Researcher: How does a small helical binder cover exposed aromatic and methionine side chains while accommodating the charged groups around them? That is the problem at this site on MoaE, a molybdenum cofactor biosynthesis protein from Staphylococcaceae.

The target is: MGTYEIIDQPIDVQKYDQLLMTKHGAKVIFTGHVREWTFGHQTSYLEYEAYIDMATKQLEMIGEEVQQKFKGVDVSIVHRIGRLDLTDIAVLIITVSPHRKDCYNANEYVIERIKEVVTIWKKEVYADGEHWVLGQNQYRGEEE

The starting minibinder is: MKSLEEMSIEELRELLYKQMEEIEGMFPKEDIEELRRYLDEIIERGLPEAMIEIAKALERLKESGSRSVLKMAIKEAKGFLEYFE

Modelled complex:
Amino acid sequence: MGTYEIIDQPIDVQKYDQLLMTKHGAKVIFTGHVREWTFGHQTSYLEYEAYIDMATKQLEMIGEEVQQKFKGVDVSIVHRIGRLDLTDIAVLIITVSPHRKDCYNANEYVIERIKEVVTIWKKEVYADGEHWVLGQNQYRGEEE
Amino acid sequence: MKSLEEMSIEELRELLYKQMEEIEGMFPKEDIEELRRYLDEIIERGLPEAMIEIAKALERLKESGSRSVLKMAIKEAKGFLEYFE
């Protein structure tokens, strides 16, 4: 029913926005985007890396969790890897449900579970006068 | 120097143990104990794809020295053990 993908190309939301059926009364679309400013650092671009087959399986496991916890909810999850520029979509989560409360709750559940279990490495490249910036963690001081 | 994909399992094993020795001085022992346990199991099972990816993770950890990279390395090692089960 839903789609679970790790892709190395721009995410086309419309391609994945195909879940709604006559039994559904709600849809929530979440897109996570690359921001220019994070904790006082100016981001030039992001780079994501993953062992694709494992990361895809982890997304599928989260989809199974949604089906167990939120009866009647269908979900698609897509995460982009490779180089992403400012405002590019990094992650797409679409949930559909008979009722809006579960639709919202399932969508939030997915993004939190991705942060907990999905092994996607993130490298932030800052505009500091050099293309070479420190690893993904050196400018993290707080949880996002 | 050989790329990770060109290394034998024995060469990868030696690299991983060397990398762990370098990292042990960077963190409290309690913080790295879980990583070492997962690493020992990956090495014992001889999982070359996992060994290659963990070698990359340990290099990132050595370069950053951060607890968040350590948490990510632990998560990835555990993930590979479950994936190849």
């Amino acid at each position: 029913m839903g789609t679970y993908e790790i892709i190395d190309q721009p995410i086309d939301v419309q391609k994945y926005d195909q879940l709604l059926m006559t039994k559904h009364g709600a849809k929530v679309i979440f897109t996570g985007h690359v921001r220019e400013w994070t904790f006082g650092h100016q981001t030039s671009y992001l780079e994501y890396e993953a062992y694709i087959d494992m990361a895809t399986k982890q997304l599928e496991m989260i989809g199974e969790e949604v089906q167990q916890k939120f009866k009647g909810v269908d979900v698609s999850i897509v995460h982009r890897i490779g180089r992403l520029d400012l405002t590019d979509i990094a992650v797409l989560i679409i949930t559909v449900s008979p009722h809006r409360k579960d639709c919202y709750n399932a969508n939030e559940y997915v993004i939190e579970r991705i942060k907990e279990v999905v092994t996607i490495w993130k490298k932030e490249v800052y505009a500091d006068g050099e293309h070479w910036v420190l690893g993904q963690n050196q400018y993290r001081g707080e949880e996002e | 120097m050989k790329s990770l994909e060109e290394m034998s399992i024995e060469e990868l094993r030696e690299l991983l143990y060397k990398q762990m020795e370098e990292i042990e001085g960077m963190f409290p022992k309690e913080d790295i104990e879980e990583l070492r346990r997962y690493l020992d199991e990956i090495i014992e099972r001889g999982l070359p794809e996992a060994m290659i990816e963990i070698a990359k993770a340990l290099e990132r950890l050595k370069e950053s020295g951060s607890r968040s990279v350590l948490k990510m390395a632990i998560k990835e090692a555990k993930g590979f053990l479950e994936y190849f089960e």

Modeller: Structures and binding changes here are computer predictions, not laboratory measurements. Binder helices 3 and 4 cover target Trp121 and Thr119 in one patch, and target Tyr51 and Met54 in another. Each design makes substitutions in the parent, the best binder so far.

Researcher: What does lysine in place of Met72, on helix 4, do?

Modeller: It is predicted to diminish binding sharply. Methionine lies against target Thr119, Ile120 and Trp121, whereas lysine yields no reliable complex. A charge is probably costly in this partly buried spot.

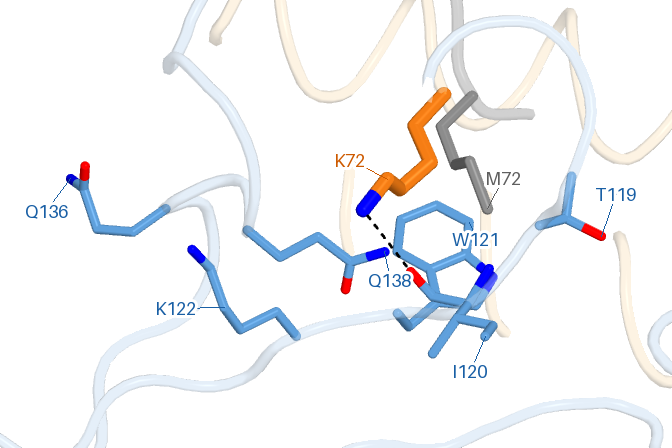
Lysine (orange) in place of Met72 (gray), with target residues in blue, including Thr119, Ile120 and Trp121. Throughout, dashed lines are the polar contacts of just the one model drawn; a bond that most other predictions lack is treated as absent in the text.

Researcher: And valine in place of Ala73 with phenylalanine in place of Tyr83, both on helix 4?

Modeller: That ranks better and becomes the parent. Valine packs against target Trp121, which alanine only grazes. Phenylalanine keeps tyrosine's contacts with target Asp53 and Met54, adding Tyr51 and Lys57. Either gain in nonpolar packing could be responsible.

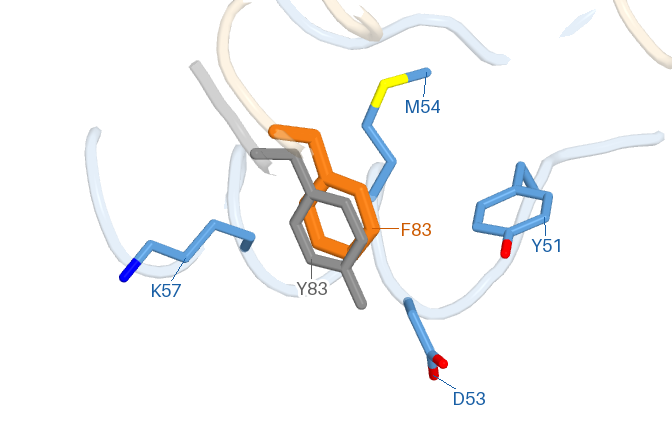
Phenylalanine in place of Tyr83, with target Tyr51, Asp53, Met54 and Lys57.

Researcher: What about glutamine in place of the binder's Glu49, on helix 3, with leucine in place of Phe83?

Modeller: The design is predicted to bind worse. Glutamine adds a hydrogen bond to target Tyr51, and binder Glu76 reaches target Met54, but leucine loses target Asp53. Losing the broad ring may outweigh those gains.

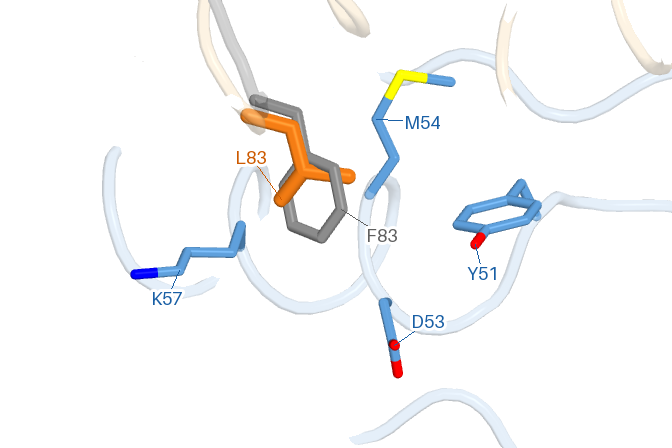
Leucine in place of Phe83, with target Tyr51, Asp53, Met54 and Lys57.

Researcher: Tyrosine in place of Glu49 and leucine in place of Ala57, both on helix 3?

Modeller: Together they rank far worse. The original residues touch target Tyr51 and Trp121 respectively, and the variant cannot be placed with confidence. Either larger side chain might crowd its aromatic neighbour.

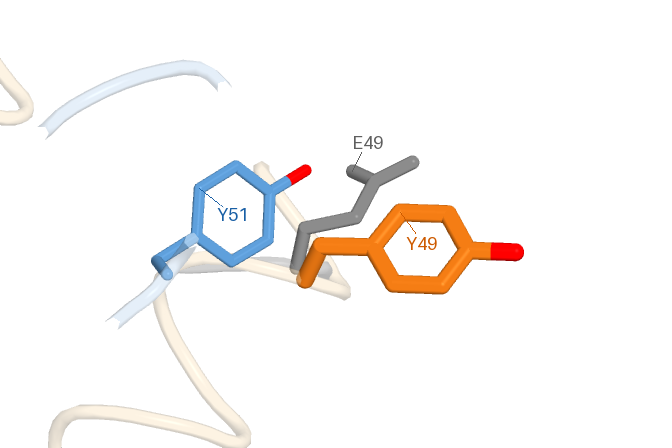
Tyrosine in place of binder Glu49, overlaid on the parent's pose, with target Tyr51.

Researcher: How does aspartate in place of the binder's Glu49 fare?

Modeller: It is predicted to boost binding and is carried forward. Aspartate keeps the packing against target Tyr51 and adds a hydrogen bond to it, while binder Phe84 now meets that ring too. The shorter side chain seems to position its carboxylate better.

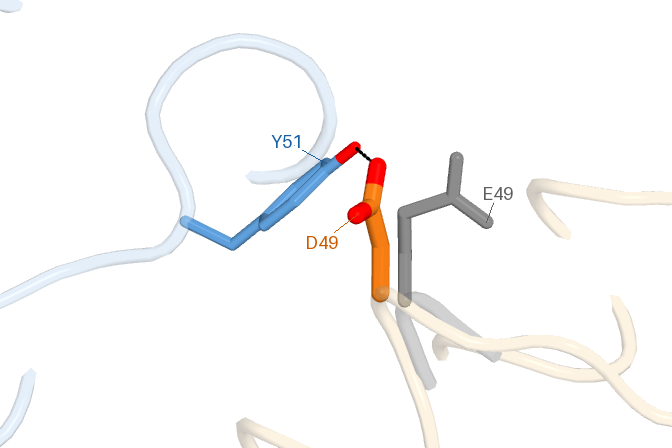
Aspartate in place of binder Glu49, with target Tyr51.

Researcher: Glycine in place of Asp49, plus asparagine in place of Lys56 on the same helix?

Modeller: This ranks much worse, without a dependable pose. Binder Lys56 has no steady target contact, whereas glycine removes the group bonded to target Tyr51 and may loosen the helix. That makes glycine the likelier cause, though it isn't isolated.

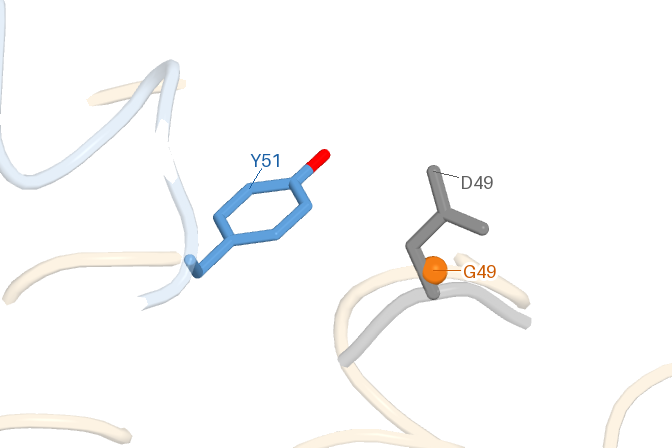
Glycine in place of Asp49, with target Tyr51.

Researcher: On helix 4, what of tryptophan in place of Lys75 and arginine in place of Gly79?

Modeller: They are predicted to diminish binding greatly. Tryptophan adds target Glu116 and Leu134 but forfeits lysine's hydrogen bond to the backbone of target Lys115. Arginine reaches target Thr119 and Met54, the latter hardly touched by glycine. The binder shifts and its Met72 leaves target Thr119 and Ile120, suggesting that the bulk displaces existing packing.

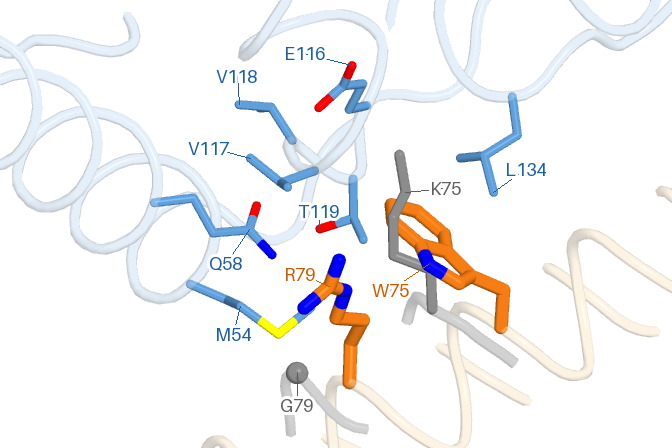
Tryptophan in place of Lys75 and arginine in place of Gly79, with target Met54, Glu116, Thr119 and Leu134.

Researcher: Leucine in place of Glu76, also on helix 4?

Modeller: It ranks far worse. Glutamate packs against target Trp121 and hydrogen-bonds to it; leucine cannot make that bond and meets target Met54 instead. The binder moves, its Phe84 taking over target Asp53 and Met54 from its Phe83. The polar contact may hold the helix in register.

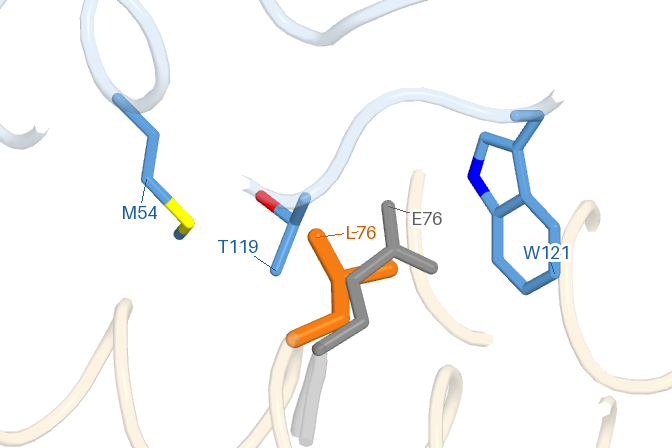
Leucine in place of Glu76, with target Met54, Thr119 and Trp121.

Researcher: And lysine in place of Glu5, in a loop, with alanine in place of Gly79?

Modeller: This design is predicted to bind better, and both substitutions enter the parent. Alanine's methyl group rests on target Met54, which glycine only brushes, and may also steady the helix. Neither loop residue contacts the target consistently, so alanine is the more plausible contributor, though unproven.

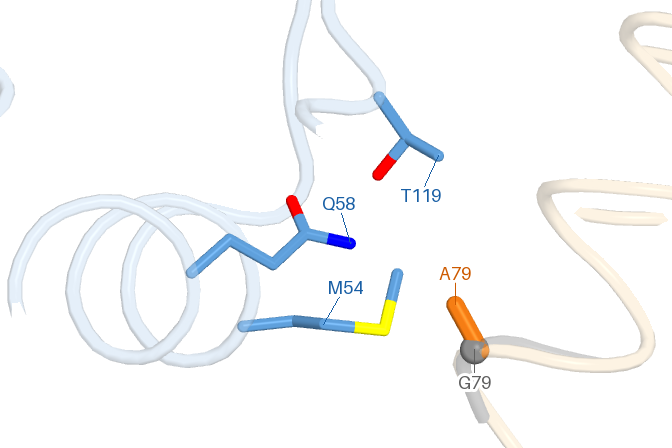
Alanine in place of Gly79, with target Met54, Gln58 and Thr119.

Researcher: Alanine in place of Lys75 with isoleucine in place of Phe84, on helix 4?

Modeller: The pair ranks much worse. Alanine scarcely reaches target Thr119, where lysine packs, isoleucine loses phenylalanine's contact with target Tyr51, and the pose changes. Both replacements may lack the necessary reach.

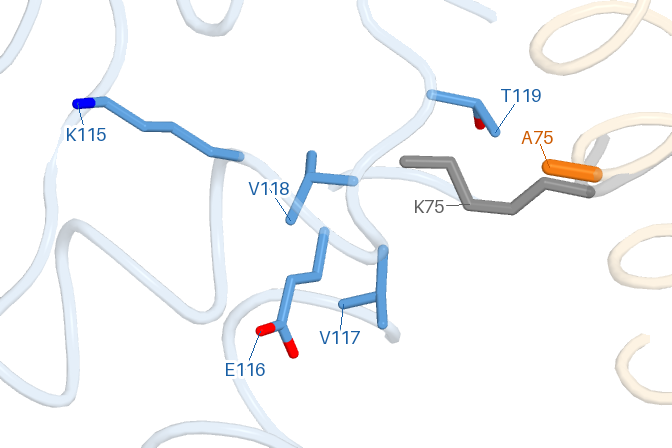
Alanine in place of Lys75, with target Lys115 through Thr119.

Researcher: What about valine in place of Ala57 and lysine in place of Phe80?

Modeller: They are predicted to diminish binding severely, leaving no trustworthy pose. In the parent, alanine adjoins target Trp121, and phenylalanine extends from helix 4 to target Tyr51 and Met54. A charge there could be costly, as could valine's branching.

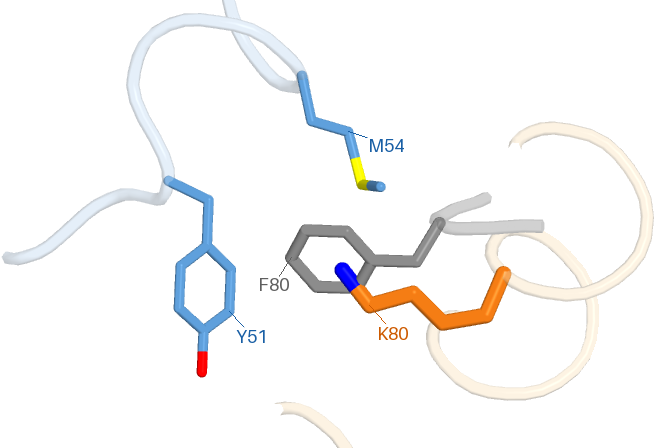
Lysine in place of Phe80, with target Tyr51 and Met54.

Researcher: Aspartate in place of Glu76?

Modeller: That ranks worse. The hydrogen bond to target Trp121 survives, but packing against it and target Thr119 disappears. New contacts from binder Arg60 and Met72, to target Val133 and Gly135 respectively, don't compensate. Glutamate's length apparently matters alongside its carboxylate.

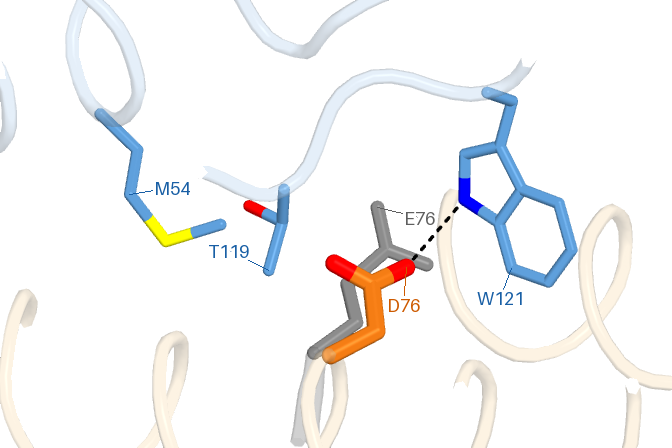
Aspartate in place of Glu76, with target Met54, Thr119 and Trp121.

Researcher: Glutamate in place of Lys5, with aspartate in place of Phe83?

Modeller: The design is predicted to bind far worse, and no convincing complex emerges. The loop substitution restores a residue without steady contacts. More probably, a small carboxylate cannot replace the ring against target Tyr51 and Met54, and is repelled by target Asp53.

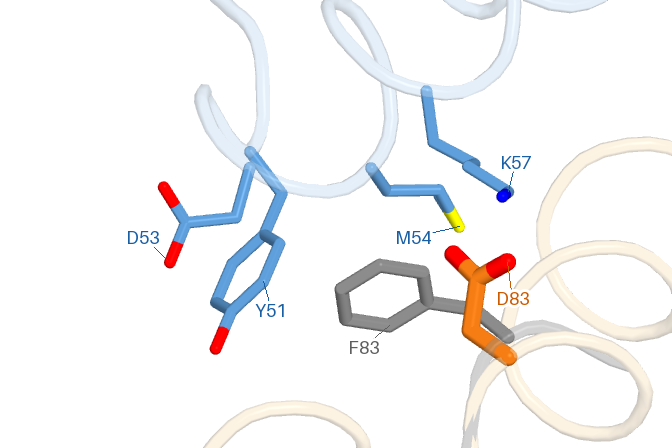
Aspartate in place of Phe83, overlaid on the parent's pose, with target Tyr51, Asp53, Met54 and Lys57.

Researcher: Isoleucine in place of Ala79 and tyrosine in place of Phe80?

Modeller: These rank far worse, and the binder's placement becomes uncertain. Both parent residues touch target Met54, with phenylalanine also on target Tyr51. There may be no room for a branched side chain or an extra hydroxyl.

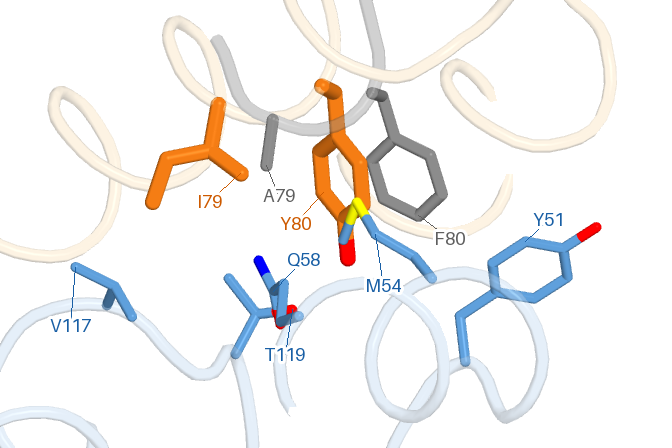
Isoleucine in place of Ala79 and tyrosine in place of Phe80, with target Tyr51 and Met54.

Researcher: How about leucine in place of Val73 with glycine in place of Lys75?

Modeller: That is predicted to bind much worse, with no reliable arrangement to inspect. The parent's valine meets target Trp121 and its lysine target Thr119. Leucine might overfill the first contact, while glycine removes the second side chain and could weaken the helix.

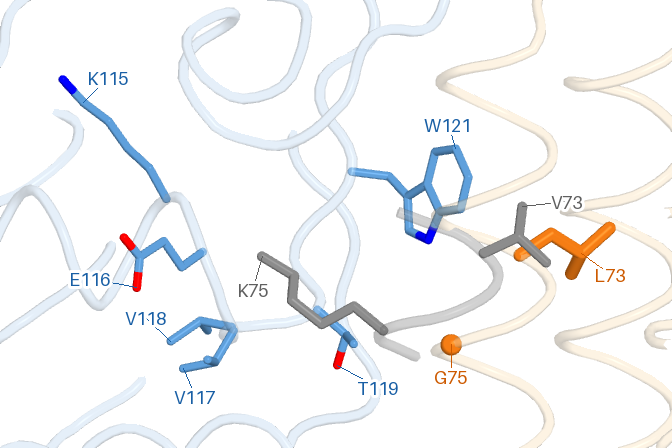
Leucine in place of Val73 and glycine in place of Lys75, with target Thr119 and Trp121.

Researcher: Tryptophan in place of Ala57, with isoleucine in place of Val69 on helix 4?

Modeller: The combination ranks far worse. Both positions still touch target Trp121, the new tryptophan adds target Trp132, and binder Lys56 gains a salt bridge to target Glu49. Binder Arg60 comes off target Trp121, perhaps crowded out, but the contacts don't clearly explain so large a drop.

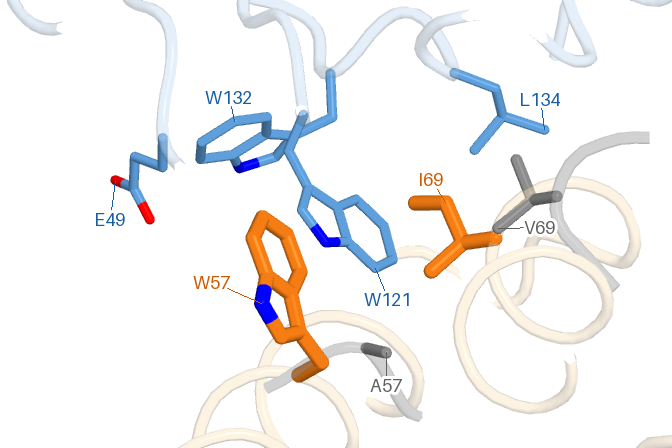
Tryptophan in place of Ala57 and isoleucine in place of Val69, with target Glu49, Trp121 and Trp132.

Researcher: And histidine in place of Met72?

Modeller: It ranks about the same, so the parent stays. Histidine keeps target Trp121 but loses Thr119 and Ile120. Those two contacts seem dispensable here, and histidine, unlike lysine, can readily remain neutral.

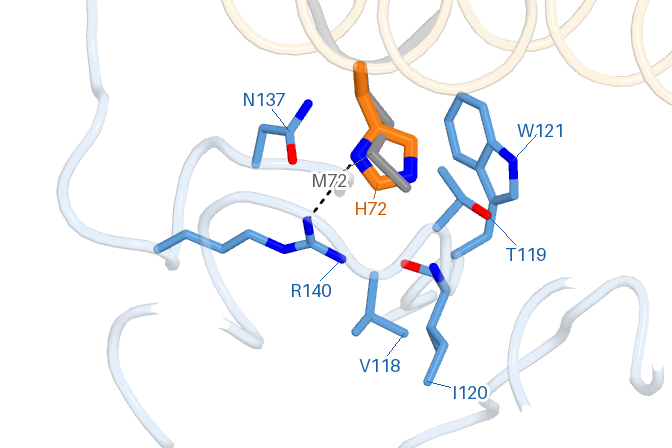
Histidine in place of Met72, with target Thr119, Ile120 and Trp121.

Researcher: Which design is best overall?

Modeller: The binder carrying Lys5, Asp49, Val73, Ala79 and Phe83, which ranks far better than the start and has a confidently predicted interface.

Its sequence is: MKSLKEMSIEELRELLYKQMEEIEGMFPKEDIEELRRYLDEIIERGLPDAMIEIAKALERLKESGSRSVLKMVIKEAKAFLEFFE

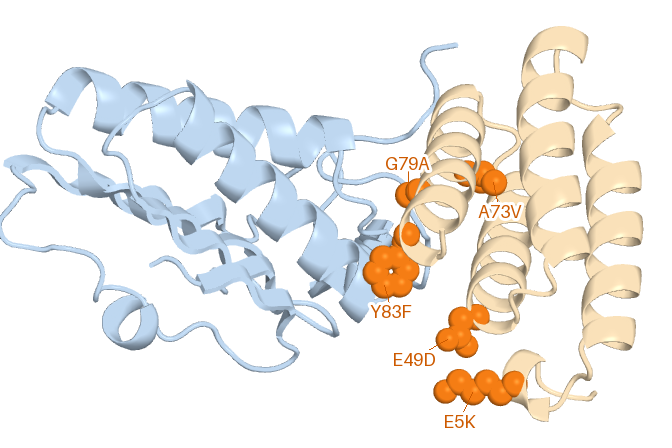
The final complex, with the target pale blue, the binder pale orange and side chains that differ from the start as orange spheres.

Researcher: What does this target want from a binder?

Modeller: The predictions favor snug coverage of both patches. Around target Trp121, that means compact binder residues Ala57, Val69 and Val73, an uncharged side chain at 72, and Glu76 for both reach and hydrogen bonding. Binder Arg60 pairs with target Glu49, and the long chain of binder Lys75 lies against target Thr119.

Around target Tyr51 and Met54, they favor phenylalanines at binder positions 80, 83 and 84, alanine at 79 and a hydrogen-bonding aspartate at 49. They disfavor charges at binder positions 72, 80 and 83, bulk at 57 and 79, and shortening 75 or 76. Apart from positions 72 and 76, those warnings rest on paired substitutions and are less certain.